Client: My target is the ribosomal processing cysteine protease Prp from Lactobacillales: MIQVTVHKKNQRIVSFEMTGHANYSEHGSDIVCAGVSALAITTVNSIEKLAGYQPFVEVDEVEGGYLYMEVVEDLTKEQELTTQILLNSLLLGLEDIQSEYQDFLAVTVA

My starting binder is an antibody Fv: VH: QVQLQESGPGLVKPSETLSLTCTVSGYSAFSRAYFNWIRQPFGKGLEWMGYIDYDGDTNFNPSLKNRVTISRDTSKNQFSLKLSSVTAADTAVYYCARKLRYSFLRYWGQGTTVTVSS VL: DIQMTQSPSSLSASVGDRVTITCRASQDISKELNWYQQKPGKAPKLLIYYASVLQSGVPSRFSGSGSGTDYTFTISSLQPEDIATYFCQQFYSDRYTFGGGTKLEIK

Modelled complex:
């Protein structure tokens, strides 16, 4: 099961953290894991390309899949708006996946 | 992946300063990490001693009566603990541990035993 | 500082039993509480964060619940590999505190 924790401060998404993995070699297909990973990676890349800055990202695949992203400080109003639209789009996509695949993805907003 | 390793002397005399170093490897995220020292007396619970973040801001357990200093050397990927005026009560296993700002203590060293004895 | 009172301090149970461990905080900590497992000679391992969220790779027999000052950790069906000491930890303040621990043994 993939666990996603989205952290908010003052209604602003400040980070997301994803833990969990699919054993691709043993199961041959974990469509939920692939979809979640694609959404997360696209969101991080879109912040860079569309908001014009690098968010803080840490990845560790050795211990069973790990991705953490944190917004940076001192964003312009335009950067902040674009970032929050992209992060809320990610959250909506994850919630949609969870609604169909409850046994494979759990999303917690903290 | 992140790995942490404690090092330092295993024996310290009473009234002296305990000094330990934690070496962080396998990752270069210097801007958002919190580096912690936690100790555990034999057969007892865990005691958080303090942290230093990458910006150099520190926070210490007030029960240690300002005996604790935590510092870092970012050029060596190291952070250090000093505990002054030690007694037998400071005999423990000492762990270093790392977390991200909005995350949890997932990365721990293996621990190093420090005995305070004359 | 926020004091964490953990009970019981030790517990002996049979394989298959339901095990319950509690932590009480000296103030409301708003579910900002973690549970750790520590095997002998090893560093603690995070099992549950934010009172109830199961760390990936942790078996579903482990669970956590609670709010305010009162928190509960449960093993629904005890297994031999669950022999360990279990700790709660609050992160509501920047000055973390741990419960005293519960040493779990199999009869």
């Amino acid at each position: 099961m993939i666990q996603v924790t989205v952290h908010k401060k003052n209604q602003r998404i400040v980070s997301f953290e994803m833990t969990g993995h699919a054993n691709y070699s043993e199961h041959g297909s974990d469509i939920v894991c692939a979809g979640v990973s694609a959404l997360a990676i696209t969101t991080v890349n879109s912040i860079e390309k569309l908001a014009g800055y690098q968010p803080f990202v840490e990845v560790d695949e050795v211990e069973g899949g790990y991705l953490y992203m944190e917004v940076v400080e001192d964003l312009t109003k335009e950067q902040e708006l674009t970032t929050q639209i992209l992060l809320n789009s990610l959250l909506l996509g994850l919630e949609d996946i969870q609604s169909e695949y409850q046994d494979f993805l759990a999303v917690t907003v903290a | 992946q992140v790995q942490l390793q404690e090092s330092g002397p295993g024996l310290v005399k009473p009234s002296e300063t305990l000094s330990l170093t934690c070496t962080v490897s396998g990752y270069s995220a210097f801007s958002r990490a919190y580096f912690n020292w936690i100790r555990q007396p034999f057969g007892k619970g865990l005691e958080w001693m303090g942290y230093i973040d990458y910006d150099g801001d520190t926070n210490f357990n007030p029960s240690l009566k300002n005996r604790v200093t935590i510092s870092r050397d970012t050029s060596k990927n190291q952070f250090s603990l000093k505990l002054s005026s030690v007694t037998a009560a400071d005999t423990a296993v000492y762990y270093c541990a790392r977390k991200l700002r909005y995350s949890f203590l997932r990365y721990w060293g293996q621990g190093t035993t420090v005995t305070v004895s004359s | 500082d926020i004091q964490m009172t953990q009970s019981p301090s030790s517990l002996s149970a049979s394989v298959g039993d339901r095990v319950t461990i509690t932590c009480r905080a000296s103030q409301d900590i708003s579910k900002e509480l973690n549970w750790y497992q520590q095997k002998p000679g090893k560093a603690p391992k995070l099992l549950i964060y934010y009172a109830s969220v199961l760390q990936s790779g942790v078996p579903s027999r482990f669970s956590g619940s609670g709010s305010g000052t009162d928190y509960t950790f449960t093993i629904s069906s005890l297994q031999p590999e669950d022999i360990a000491t279990y700790f709660c930890q609050q992160f509501y303040s920047d000055r973390y505190t741990f419960g005293g621990g519960t040493k779990l043994e199999i009869k």

Where do they meet?

Consultant: Mostly on the target's strands, where acidic E17, E58 and E70, plus E73 in a loop, accompany aromatic F56 and Y68. CDR-H3 covers this patch, while CDR-L2 reaches Q3, T108 and A110. All structures and outcomes here are computed predictions, untested by experiment. H: and L: mark the binder's heavy and light chains, target residues have no prefix, and numbering is sequential along each chain.

Client: H:S31 grazes F56, H:F104 grazes E17, and L:Q55 just reaches T19. Should H:S31Q/H:F104P/L:Q55E be considered a gain-of-binding mutant?

Consultant: Yes, it gains predicted binding and becomes the parent. H:Q31 rests against F56, H:P104 makes no lasting contact, and L:E55 brushes Q3. H:Y27 adds packing on V59 and D60, and L:Y49 hydrogen-bonds to E17, though some packing on V62, E70 and T19 goes. Proline may steady CDR-H3, but no change is isolated.

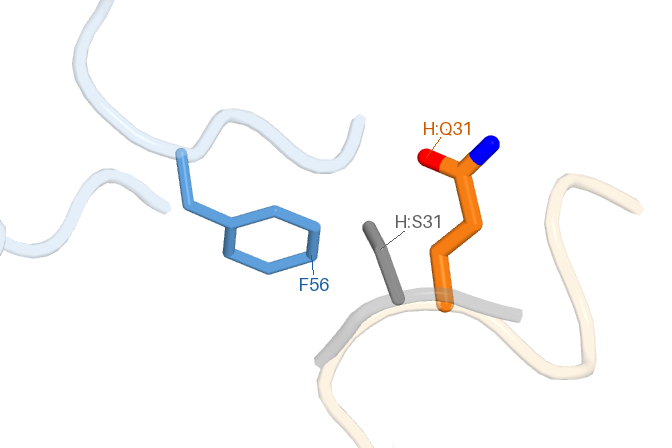
H:S31Q beside F56, with the old binder laid onto the new pose, the old side chain gray, the new one orange and the target blue. These views use one predicted model apiece and draw its polar contacts as dashes; only those that persist from model to model count as bonds in the text.

Client: H:R106 forms a salt bridge with E17, the H-bond from L:L54's backbone reaches Q3, and L:S56 skims Q3, T19 and G20. Characterise the effect of H:R106G/L:L54I/L:S56G on binding.

Consultant: Unfavourable: predicted binding suffers greatly. Neither glycine holds a contact, L:I54 only grazes Q3, and H:Y27 leaves V59. Losing the charge pair and the backbone bond probably loosens the interface.

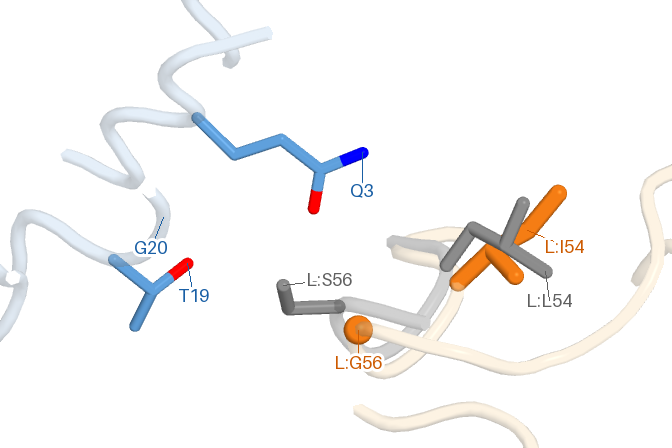
L:S56G/L:L54I near Q3, T19 and G20.

Client: H:R101 pairs with E70 and E73, L:E32 brushes H7, and L:Y96 has no stable contact. Is binding lower or higher after H:R101N/L:E32Y/L:Y96F?

Consultant: Much lower, by prediction. No reliable pose emerges, so there are no new contacts to interpret, and the loss cannot be assigned to the salt bridges or any single change.

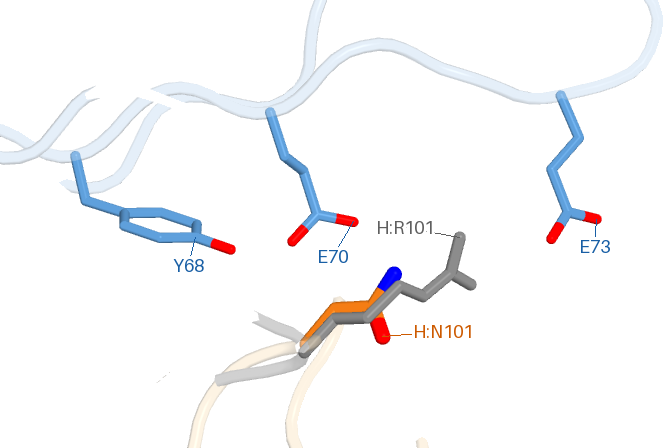
H:R101N laid onto the parent's pose, near Y68, E70 and E73.

Client: H:Q31 lies against F56, L:E55 grazes Q3, and L:F91 holds no contact. Is H:Q31S/L:E55Q/L:F91I likely to make the binder stickier?

Consultant: No, predicted binding is about unchanged, and the parent stays. H:S31 still meets F56 and hydrogen-bonds to E58, while neither light-chain replacement engages the target. H:Q1 picks up E63, and L:Y49 loses its E17 bond. Undoing these earlier changes costs little, which hints that H:F104P matters, though L:F91I clouds the comparison.

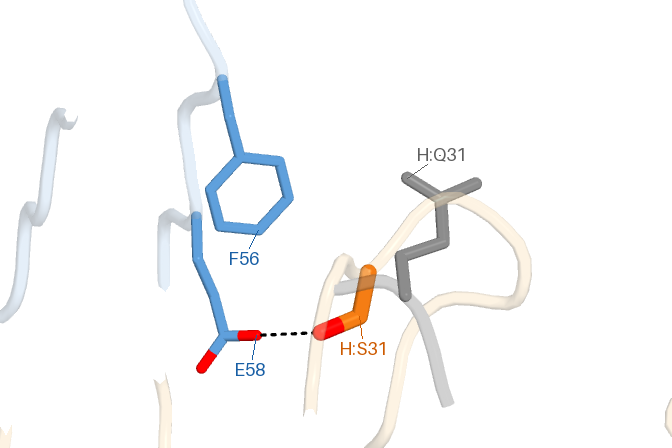
H:Q31S beside F56 and E58.

Client: H:Y102 nestles against H7, V14, S15 and E70, with a backbone hydrogen bond to Y68. H:R101 pairs with E70 and E73, and H:R106 with E17. Could you help me understand how H:R101Y/H:Y102I/H:R106N affects recognition?

Consultant: Predicted recognition suffers severely, and the binder has no dependable placement. Removing a broadly packed ring together with positive charges probably leaves too little to hold this acidic face.

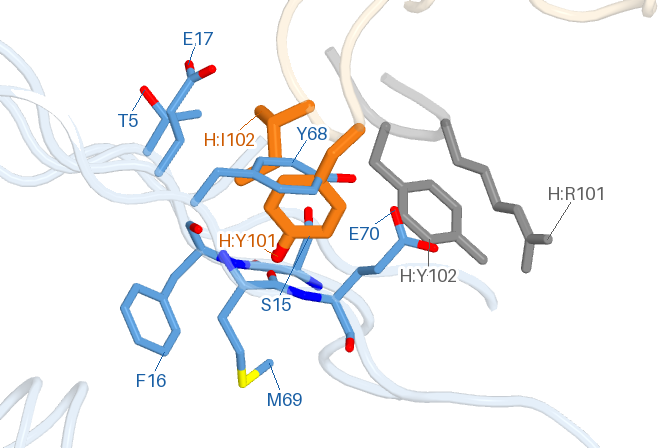
H:Y102I/H:R101Y laid onto the parent's pose, near S15, E17, Y68 and E70.

Client: H:R98 forms a salt bridge with E58, H:Y102 sits in its site by H7 and V14, and H:S103 skims E17 and Y68. Should H:R98G/H:Y102G/H:S103N count as a gain-of-binding mutant?

Consultant: No, it loses much of its predicted binding, and its pose is uncertain. The glycines strip away a charge pair and aromatic packing, and may also make the loop too flexible.

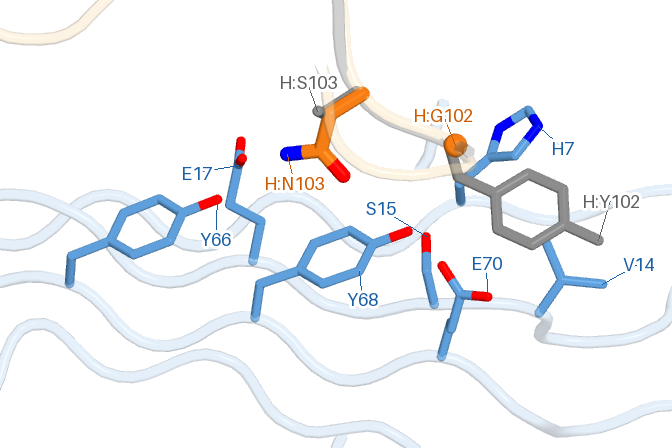
H:Y102G/H:S103N laid onto the parent's pose, near H7, V14, E17 and Y68.

Client: H:L100 presses on F56, E58 and Y68, H:S103 brushes E17 and Y68, and L:Y50 covers H7 and A110. How would you characterise H:L100G/H:S103P/L:Y50V?

Consultant: Unfavourable: computed binding drops sharply, with no trustworthy pose. Smaller side chains plausibly give up packing from both chains, and proline could distort CDR-H3 here.

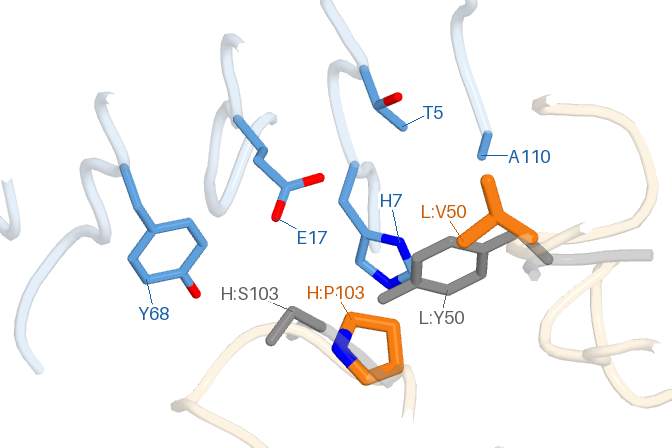
L:Y50V/H:S103P with T5, H7, E17, Y68 and A110.

Client: H:S28 just reaches E58, while H:L100 meets F56, E58 and Y68, and L:Y50 meets H7 and A110. Is binding lower or higher after H:S28G/H:L100K/L:Y50I?

Consultant: Far lower in the prediction, and the pose is unresolved. Lysine might seem to suit E58, but burying its charge beside F56 and Y68 may be costly. Losing the L:Y50 ring could also contribute.

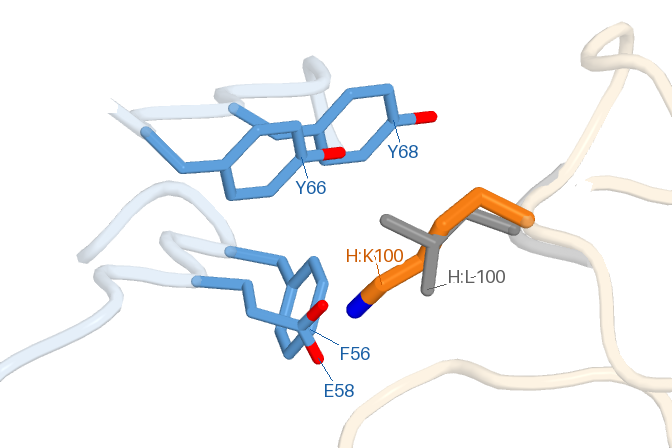
H:L100K laid onto the parent's pose, among F56, E58, Y66 and Y68.

Client: H:Y27 lies along E58, V59 and D60, H:L100 contacts F56, E58 and Y68, and H:S103 grazes E17 and Y68. Is H:Y27F/H:L100Y/H:S103N likely to be stickier?

Consultant: No, it is predicted to be much less sticky. H:F27 keeps E58 and D60, H:Y100 adds Y66, and H:N103 hydrogen-bonds to E17 and Y66. However, H:R98 loses its salt bridge with E58, perhaps displaced by the bulkier tyrosine. New contacts need not make a better design.

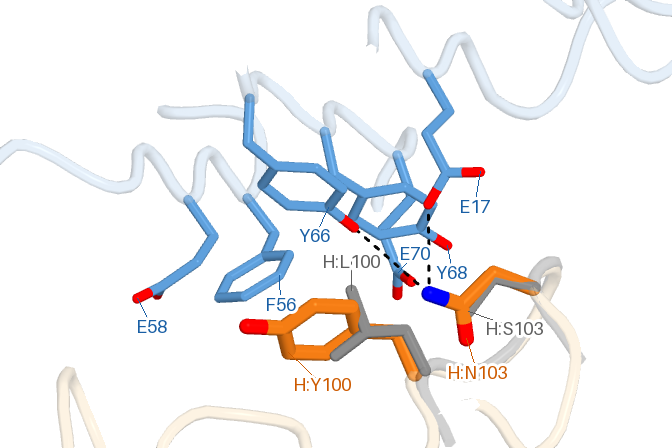
H:L100Y/H:S103N with E17, F56, E58, Y66 and Y68.

Client: H:S28 skims E58, H:R32 leans on F56 and pairs with E70, and H:Y102 spans H7, V14, S15 and E70. I wonder what H:S28Q/H:R32L/H:Y102I does to recognition.

Consultant: Modelled recognition suffers badly, and no convincing pose remains. Leucine cannot replace arginine's charge, and branched isoleucine probably fits the tyrosine's site poorly. Either could account for the loss.

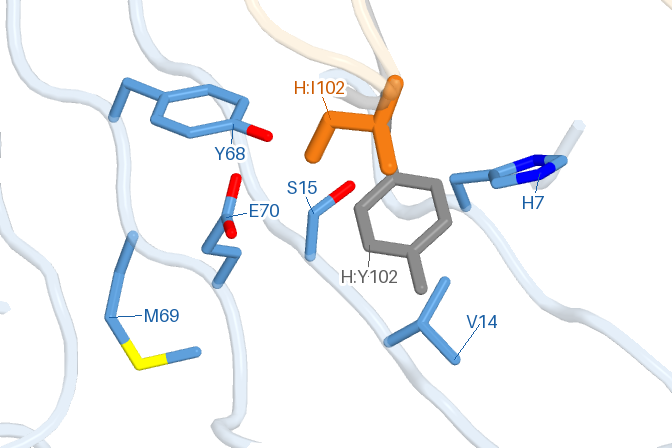
H:Y102I laid onto the parent's pose, near H7, V14, S15, Y68 and E70.

Client: H:Y102 occupies that same site, L:Y50 touches H7 and A110, and L:V53 rests on T108. Should H:Y102R/L:Y50N/L:V53P be considered a gain of binding?

Consultant: No, the predicted loss is large, and the binder cannot be placed reliably. A positive charge near E70 apparently does not make up for removing the rings and putting proline into CDR-L2.

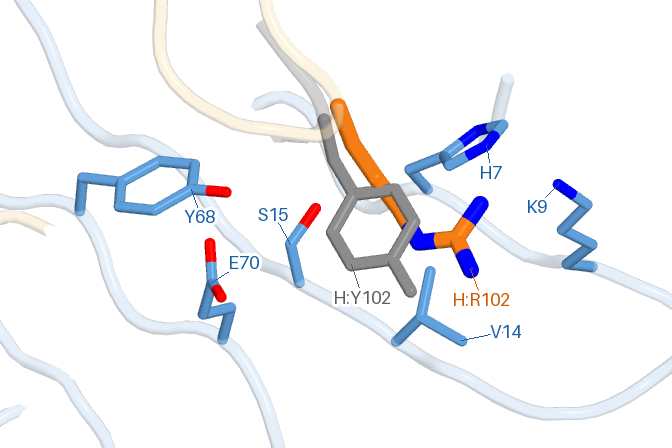
H:Y102R laid onto the parent's pose, near H7, K9, V14, Y68 and E70.

Client: H:A29, H:D53 and L:S93 make no lasting contact with the target. Characterise the effect of H:A29S/H:D53Y/L:S93T.

Consultant: Favourable: predicted binding improves, and this becomes the parent. The new residues do not engage the target either, so contacts don't explain it. Less negative charge or altered loop shape might help.

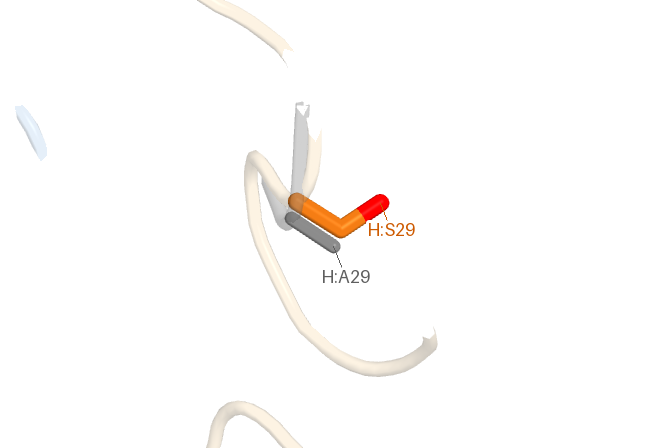
H:A29S, with no target residue close enough to draw.

Client: In this parent H:R101 pairs with E70 and E73, L:E32 pairs with K9, and L:F91 holds no contact. Is binding lower or higher after H:R101E/L:E32Y/L:F91Y?

Consultant: Neither; predicted binding is essentially the same, so the parent stays. H:E101 only brushes Y68 and E70, L:Y32 grazes H7 and A110, and L:Y91 remains unengaged. H:R32 gains a salt bridge with E70, H:Y102 adds a backbone bond to H7, L:Y50 trades H7 for T108, and L:Y49 loses its E17 bond. The H:R101 bridges seem dispensable here, perhaps because H:R32 compensates.

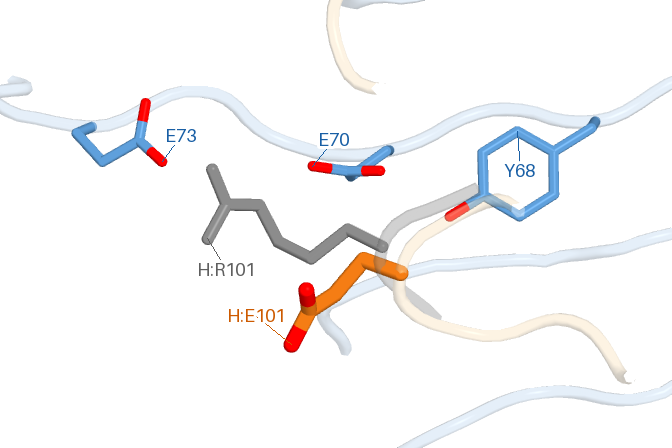
H:R101E near Y68, E70 and E73.

Client: H:L100 sits against F56, E58 and Y68, H:S103 skims E17 and Y68, and framework L:Y49 hydrogen-bonds to E17. Is H:L100I/H:S103R/L:Y49H likely to make the binder stickier?

Consultant: No, it is expected to be far less sticky, with no credible pose. Isoleucine's branching may spoil the fit, or arginine may crowd the loop. The L:Y49 bond is a weaker suspect, since other mutants lose it without harm.

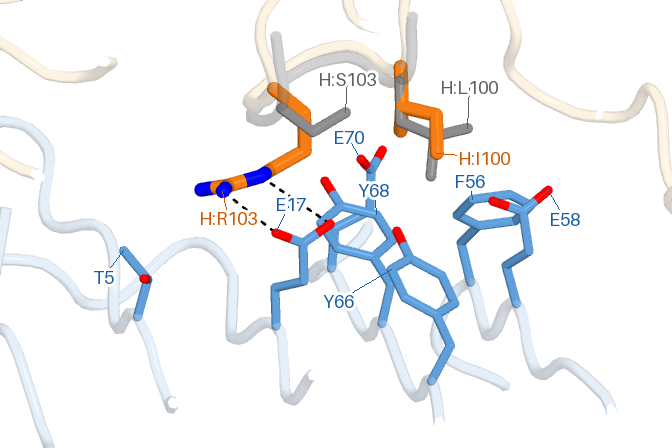
H:L100I/H:S103R with E17, F56, E58, Y66 and Y68.

Client: H:Y27 covers E58, V59, D60 and Y66, while H:D55 and L:F91 have no stable contacts. Could you help me understand the effect of H:Y27N/H:D55K/L:F91Y on recognition?

Consultant: Predicted recognition improves, making this the parent. None of the new residues keeps a target contact. H:R32 gains the E70 salt bridge, L:V53 reaches Q3, L:Y50 trades H7 for T108, and L:Y49 loses its E17 bond. The binder may settle differently without the ring, and replacing aspartate with lysine may suit the acidic target, but neither effect is isolated.

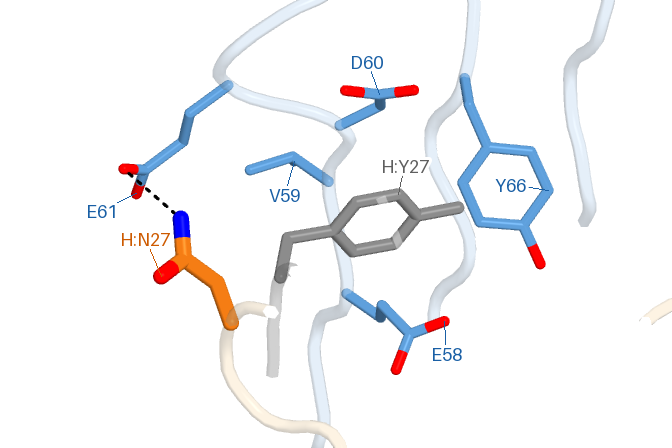
H:Y27N near E58, V59, D60, E61 and Y66.

Client: Which design is best overall?

Consultant: This parent, with a confidently modelled interface and predicted binding far better than the start. It carries H:Y27N/H:A29S/H:S31Q/H:D53Y/H:D55K/H:F104P and L:Q55E/L:F91Y/L:S93T.

Its sequence is: VH: QVQLQESGPGLVKPSETLSLTCTVSGNSSFQRAYFNWIRQPFGKGLEWMGYIYYKGDTNFNPSLKNRVTISRDTSKNQFSLKLSSVTAADTAVYYCARKLRYSPLRYWGQGTTVTVSS VL: DIQMTQSPSSLSASVGDRVTITCRASQDISKELNWYQQKPGKAPKLLIYYASVLESGVPSRFSGSGSGTDYTFTISSLQPEDIATYFCQQYYTDRYTFGGGTKLEIK

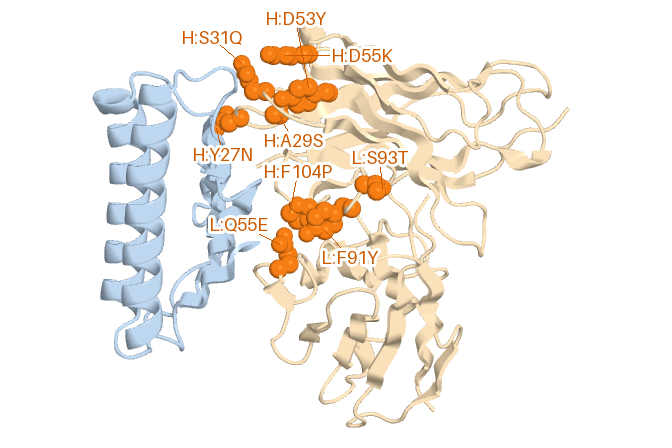
The whole final complex, with the target pale blue, the binder pale orange and side chains that differ from the start as orange spheres.

Client: What does this target want from a binder?

Consultant: The predictions favour a packed CDR-H3 core surrounded by positive charges. H:L100 offers a medium-sized hydrophobic side chain to F56, E58 and Y68. H:Y102 spreads an aromatic ring across H7, V14, S15, Y68 and E70, with a backbone bond to Y68. Arginines meet the acids: H:R98 with E58, H:R106 with E17, and H:R32 with E70 and E73, while also resting on F56 and V72. H:R101 pairs with E73 but looks more negotiable. On the light chain, aromatic L:Y50 covers T108 and A110, and small, hydrophobic L:V53 meets Q3 and T108.

They disfavour replacing H:L100, H:Y102, the small H:S103 or L:Y50, and removing H:R32, H:R98 or H:R106, although each verdict rests on combined changes. The predicted gains come from keeping that core and varying the positions around it.